Shaping an antibody against a bacterial PatA-like domain

We start with an antibody Fv that sits across several strands and the adjoining loops of its target, a bacterial PatA-like N-terminal domain-containing protein.

Target: MGGVKGRLKDMSLVDIIQIFNAERKTAAIHLGSEMGYGRIYMKNGSVVHAVYREFAGVEAFYQLLAWKDGEFEVEPDAASPDKTITGSPEGLILEGLRRLDESRGKEEQGGHVGDMESIRLINRLLELGILEKV

Starting design: VH: EVQLQQSGTVLARPGASVKMSCEASGYTSTRNAMHWLKKRPGQGLEWIGTIYDEGILISYNQRFKGKAKLTAVTSTSTAYMELSSLTNEDSAVYYCTRTDEGETGQEELAYWGQGTTLTVSS VL: DIQMTQTTSSLSASLGDRVTISCRASQDIGKYLTWYQQKPDGTVKLLIYYASNLESGVPSRFSGSGSGTDYSLTISNLEQEDVANYFCQQDQKFPLTFGGGTKLEIK

In silico complex, binder last:
Amino acid sequence: MGGVKGRLKDMSLVDIIQIFNAERKTAAIHLGSEMGYGRIYMKNGSVVHAVYREFAGVEAFYQLLAWKDGEFEVEPDAASPDKTITGSPEGLILEGLRRLDESRGKEEQGGHVGDMESIRLINRLLELGILEKV
Amino acid sequence: EVQLQQSGTVLARPGASVKMSCEASGYTSTRNAMHWLKKRPGQGLEWIGTIYDEGILISYNQRFKGKAKLTAVTSTSTAYMELSSLTNEDSAVYYCTRTDEGETGQEELAYWGQGTTLTVSS
Amino acid sequence: DIQMTQTTSSLSASLGDRVTISCRASQDIGKYLTWYQQKPDGTVKLLIYYASNLESGVPSRFSGSGSGTDYSLTISNLEQEDVANYFCQQDQKFPLTFGGGTKLEIK
């Protein structure tokens, strides 16, 4: 249960959160990359707090979701110093991925690439059982 | 008030190793980052690496991988840097610096130690 | 690595003057730019973070501005205690990198 570490290329932050949600883990996820250092707290499977640079809460969480490279290390049973995030992990992940898609769309100007990636991500979430069809 | 006290001046010969310390006081959180910097005369500062949260994560400048090793001891609030295989290029003043109390993930260098001078001579 | 350049290595000014010190990054650093003051005794103080935010306890005569690759520190109403070396640092991307500094002297 404790001391899991690895690379974000091998196990994405989304994957880590999904597993910890399913297993109702309480832990801190430490993240490091060329973009800096961040920390996400989970309590009983829910994301409850995050910190990164000047950001705290949901904004820190969304910034960290954008990381494709880096390392992580899990601190099991770590208590969060605060509760700044509410809502389901699935909802937080979906909103975070939507923000990434909008950012990429703006950079590509008139690009349908962002729409295609959003569709692919939604389909993957449906396949994984994280999202349910309405 | 956060204070950083660094170990004293070191004289060393080429090929040796040195371990210098940075003792922190005046803070209440274990959630912190300690940065290590190198300053040679006539040159700008170089970032060596950062040790986060008492060693849970350590990030190195690629140019110092294998040269520098960062560690920390929680019970004494002391961070350490070991430099190995010393050459004249390692002669410098070395600083430890730290982010503000209670902040995490930030890379601003709010508190500075007084520096440790290392002189490597043949 | 992101190179930080301060082309002016030294600057002389009179008490009461307004001075501006420049720092340029080799690529966009998204306002992740910090200014430091190093006094002659070697002590270092953080002045400005995130390009324009004044650190607590720093006099309001200090200000920062800029975006993208070009940043400035402005000191208004120069005082004798402002004799120091001023250098910038970026933390947009590791490795952290620093400007070479600008030494400010009073005439």

Every structure and every change in binding here is computed, with nothing measured at the bench. Numbering is sequential along each chain; residues marked heavy or light are the antibody's, and the rest are the target's.

On the strands, heavy Tyr52, heavy Ile56 and heavy Leu57 cover a patch around His30 and Tyr37. Beside them, heavy Asp53 forms a salt bridge with Arg39, and heavy Arg31 another with Glu75. In the target's loops, heavy Gly105, light Tyr32, light Asp91 and light Gln92 gather around Arg53, while light Lys93 and light Phe94 hold Glu34. Each trial alters the best design so far, the incumbent, and is compared with it.

Trial 1. Heavy R31I + light F94S is predicted to destabilize the complex severely. Isoleucine cannot replace the salt bridge from heavy Arg31 to Glu75, and serine lacks the ring that light Phe94 lays against Glu34 and Gly36. Either loss could matter, but the variant cannot be placed reliably on the target.

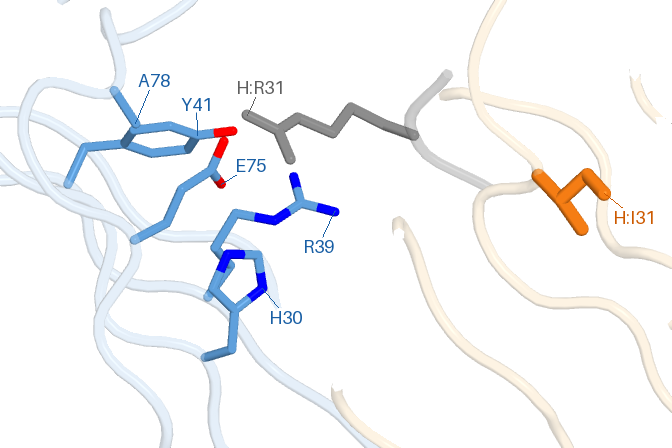
Heavy R31I overlaid on the earlier pose near Arg39 and Glu75, with the old side chain gray, the new one orange and target residues blue. Here and below, any dashes link polar atoms that lie close in one sampled model; the text goes by what most predictions agree on, which may be fewer bonds.

Trial 2. With heavy E107I, the prediction is a destabilized complex. Heavy Glu107 only grazes Gly36 and Tyr37, and the variant's position is uncertain, so the contacts offer no clear explanation.

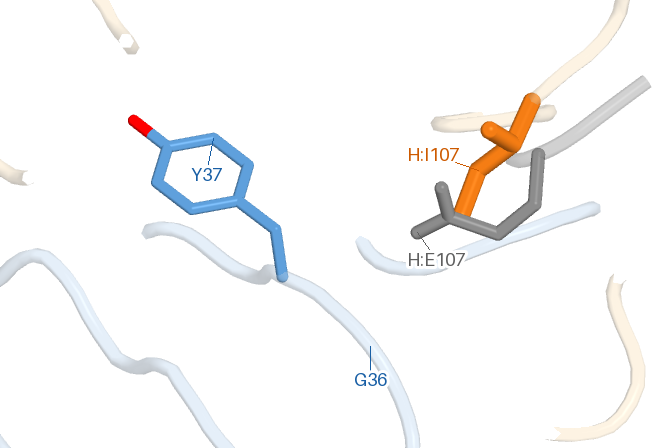
Heavy E107I beside Gly36 and Tyr37.

Trial 3. Heavy R31K + light K93A is predicted to be strongly destabilizing. Alanine gives up the charge that pairs light Lys93 with Glu34. At heavy 31, lysine stays positive but may not meet Glu75 as the longer, forked arginine does. With two changes and no trustworthy pose, we cannot divide the blame.

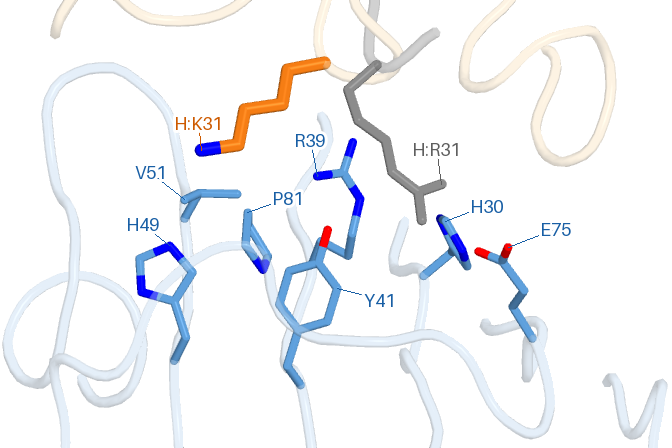
Heavy R31K overlaid on the earlier pose, with target residues including Arg39 and Glu75.

Trial 4. Next comes heavy T104R, predicted to destabilize the complex. The threonine rests against Val51, whereas the arginine merely brushes Arg53. A long, positive side chain seems a poor substitute for compact packing, especially beside another arginine.

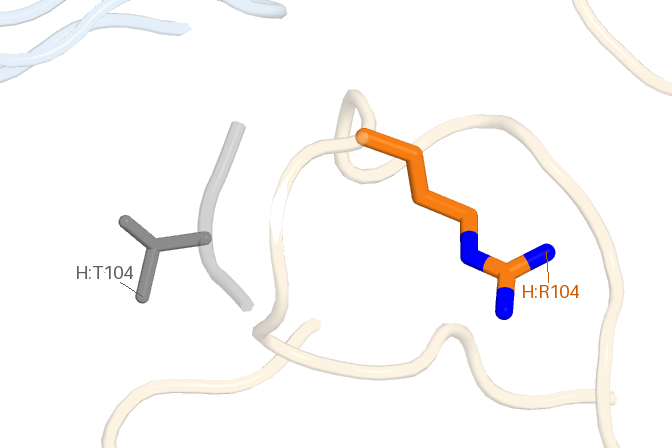
Heavy T104R, with the old binder overlaid on the new pose and no target residue near enough to draw.

Trial 5. Heavy L57M is predicted to stabilize the complex, and the variant becomes the incumbent. Methionine keeps leucine's contacts with His30, Leu31 and Tyr37 and reaches Gly32 and Phe72 as well. Its flexible, unbranched chain probably follows the strand surface better, enough to outweigh a lost hydrogen bond between heavy Asp53 and His30.

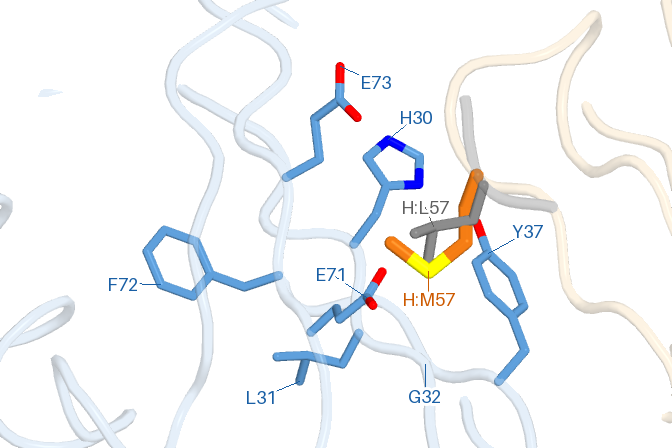
Heavy L57M among target residues including His30, Gly32, Tyr37 and Phe72.

Trial 6. For heavy Q106R, the prediction is stabilization, so we carry it forward. The glutamine leans on Tyr37; the arginine instead makes a backbone-to-backbone hydrogen bond with Arg53. Elsewhere, heavy Glu107 gains a hydrogen bond to the Tyr37 backbone and light Tyr32 one to Glu54, while heavy Glu103 lets go of Arg39, Tyr41 and His49. The benefit may lie in a rearranged loop, since the new charge finds no salt bridge to the target.

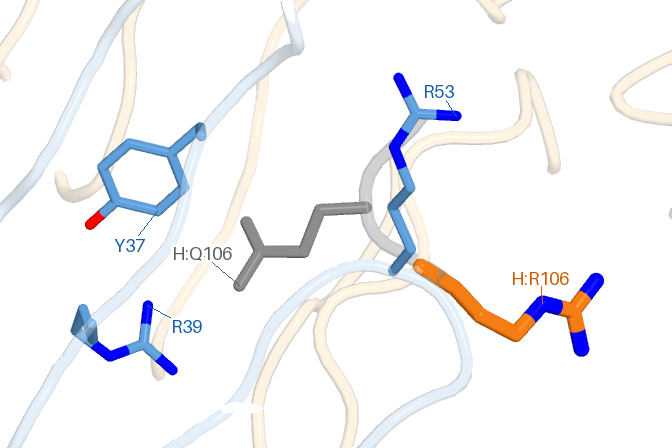
Heavy Q106R with Tyr37, Arg39 and Arg53.

Trial 7. Heavy R106S is predicted to destabilize the complex. Serine hardly reaches Arg53, and the backbone hydrogen bond disappears. Serine has the same backbone atoms, so we infer that the arginine side chain helps to position them.

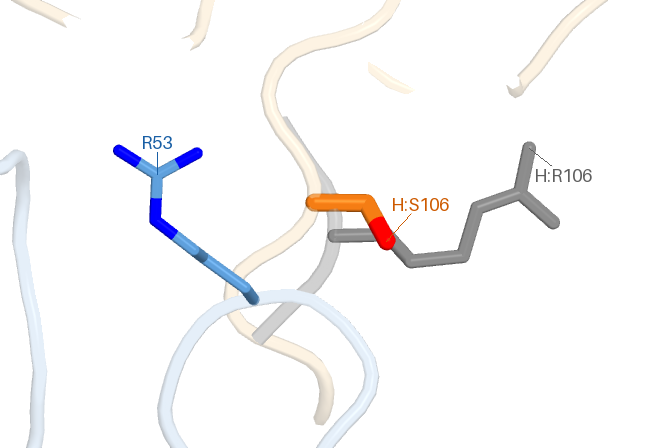
Heavy R106S beside Arg53.

Trial 8. Together, heavy T104F + heavy R106L are predicted to destabilize the complex. Where threonine now only skims Val51, phenylalanine spreads over Arg53, Glu54, Phe55 and Ala56. But leucine trades the Arg53 backbone bond for contact with Tyr37, and heavy Glu107 loses its bond to Tyr37. The added packing apparently does not repay these losses, though neither change is tested alone.

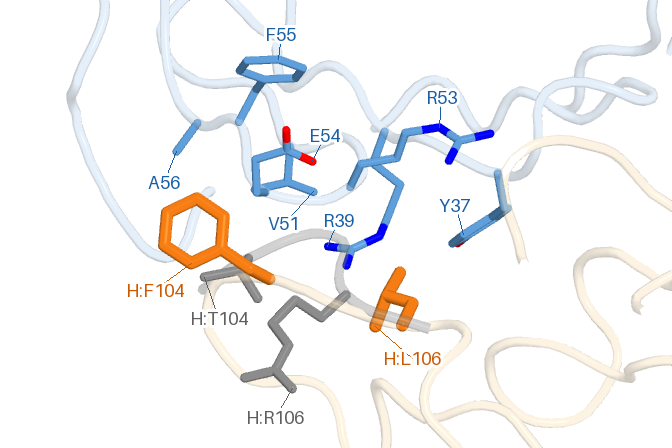
Heavy T104F + heavy R106L with target residues including Tyr37, Val51, Arg53 and Phe55.

Trial 9. Light Y50F leaves predicted stability about the same, and the incumbent stays. Either ring makes only glancing contact with Glu54, which suggests that the tyrosine hydroxyl contributes little.

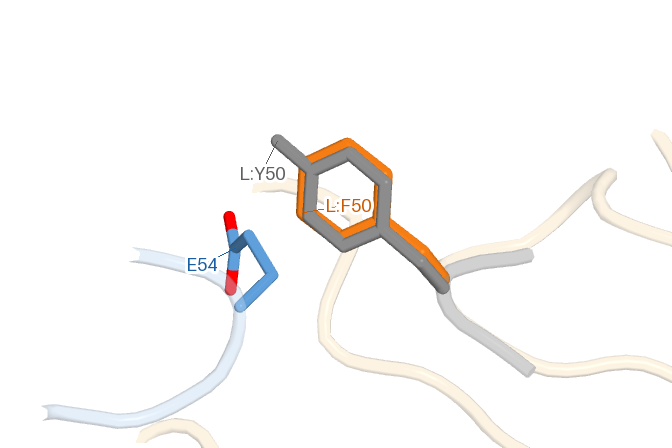
Light Y50F beside Glu54.

Trial 10. Heavy D53R is predicted to be roughly neutral and is not kept. The aspartate touches His30, hydrogen-bonds to Tyr37 and pairs with Arg39; the arginine lies against Arg39 despite their like charges. Light Tyr32 also loses hold of Glu54. New contacts may compensate: heavy Thr50 meets Tyr37, and heavy Tyr52 settles on His30 and hydrogen-bonds to Arg39.

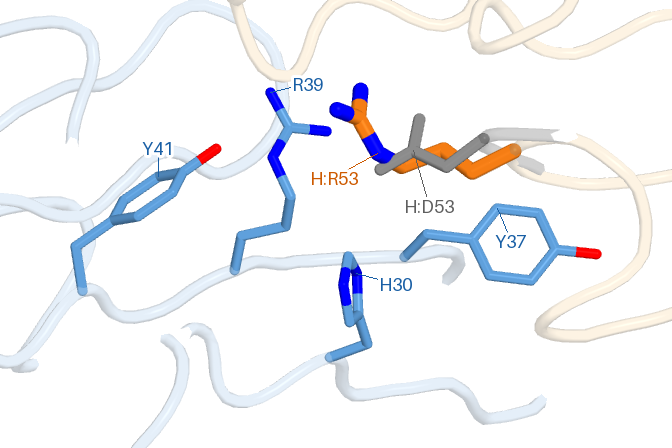
Heavy D53R with His30, Tyr37, Arg39 and Tyr41.

Trial 11. Heavy G102D + heavy R106S brings a large predicted destabilization. The glycine lies just within reach of Arg39, yet aspartate finds no lasting partner. Serine again forfeits the Arg53 backbone bond, and the bond from heavy Glu107 to Tyr37 goes too. Because serine alone costs less, the aspartate probably adds harm, perhaps by restricting a loop that needs glycine's flexibility.

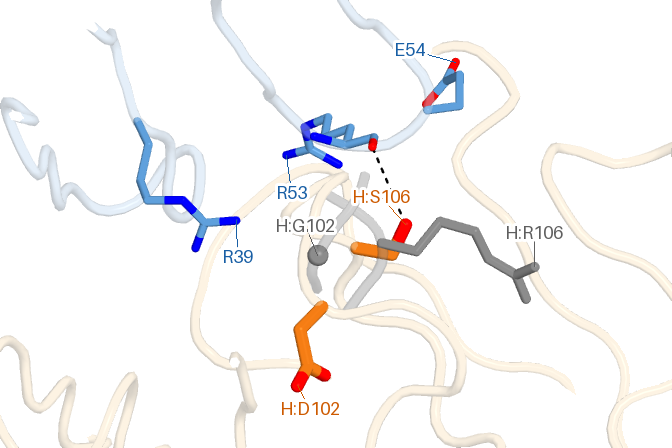
Heavy G102D + heavy R106S with Arg39, Arg53 and Glu54.

Trial 12. Light K93L is predicted to destabilize the complex. Leucine still lies against Glu34 and adds Met35, but cannot form lysine's salt bridge to Glu34. In this setting, the extra nonpolar contact seems worth less than the charge pair.

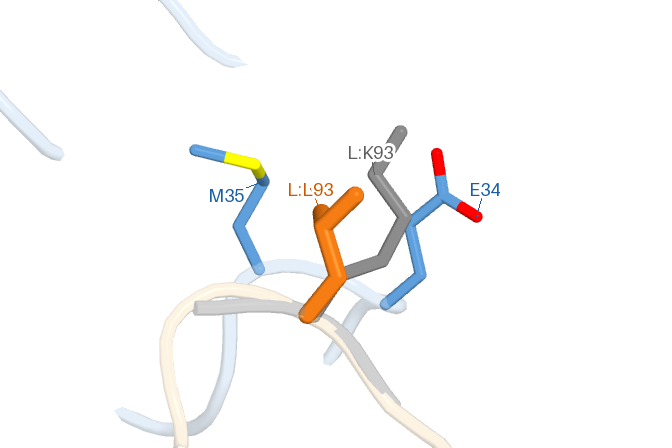
Light K93L with Glu34 and Met35.

Trial 13. With heavy T104I, we get a predicted destabilization. Threonine's faint contact with Val51 gives way to isoleucine against Tyr37. Heavy Arg106 gains packing against Arg53, but heavy Gly105 and heavy Glu107 lose their bonds to the target backbone, and heavy Asp53 nears the like charge of Glu75. The bulkier side chain plausibly pulls the loop out of register.

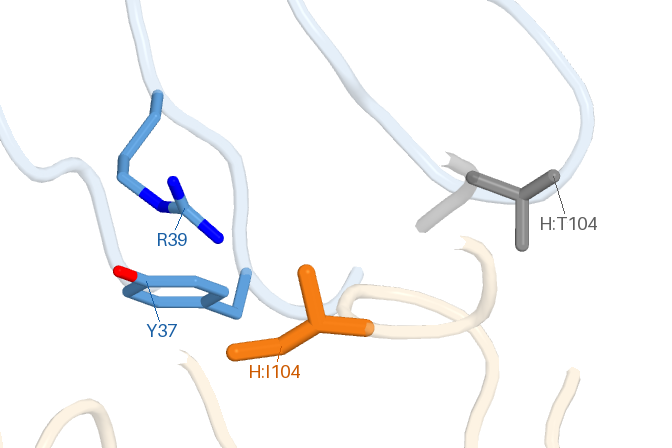
Heavy T104I near Tyr37 and Arg39, with the old binder overlaid on the new pose.

Trial 14. Heavy E101Y + light K93L is predicted to stabilize the complex, and both changes are kept. Tyrosine replaces glutamate's salt bridge to Arg39 with packing against that residue and retains contact with Tyr37; aromatic rings suit the flat faces of both. Leucine again exchanges the Glu34 salt bridge for contact with Met35. Heavy Thr104 now meets Glu54 and Phe55, although heavy Glu107 loses its Tyr37 bond and heavy Asp53 approaches Glu75. Since light K93L alone is unfavorable, the tyrosine likely supplies the gain, by itself or in concert with the leucine.

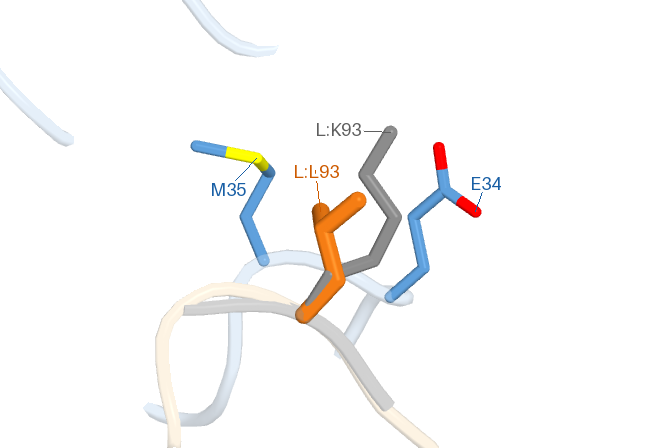
Light K93L beside Glu34 and Met35.

The best design overall carries heavy L57M + heavy E101Y + heavy Q106R + light K93L. Its interface is modelled with confidence, and its complex is predicted to be far more stable than the starting one.

Final design: VH: EVQLQQSGTVLARPGASVKMSCEASGYTSTRNAMHWLKKRPGQGLEWIGTIYDEGIMISYNQRFKGKAKLTAVTSTSTAYMELSSLTNEDSAVYYCTRTDYGETGREELAYWGQGTTLTVSS VL: DIQMTQTTSSLSASLGDRVTISCRASQDIGKYLTWYQQKPDGTVKLLIYYASNLESGVPSRFSGSGSGTDYSLTISNLEQEDVANYFCQQDQLFPLTFGGGTKLEIK

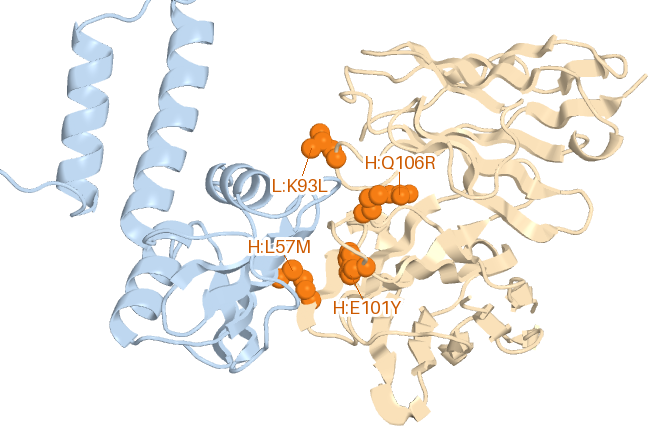
The whole final complex, with the target pale blue, the binder pale orange and side chains that differ from the start as orange spheres.

So what does this target want? On the strands, the predictions favor flexible, nonpolar methionine at heavy 57, spanning His30, Tyr37 and Phe72, and aromatic tyrosine at heavy 101 against Tyr37 and Arg39. They support keeping arginine at heavy 31 for Glu75 and phenylalanine at light 94 for Glu34, though these are altered only in paired changes. Leucine at light 93 is favored only alongside heavy Tyr101.

Around Arg53, the predictions favor a heavy-chain loop that bonds to the target's backbone, with small, polar threonine at heavy 104, glycine at heavy 105 and arginine at heavy 106. They argue against bulk at heavy 104, serine at heavy 106, isoleucine at heavy 107 and probably aspartate at heavy 102, and against buying extra packing at the price of backbone hydrogen bonds to Arg53.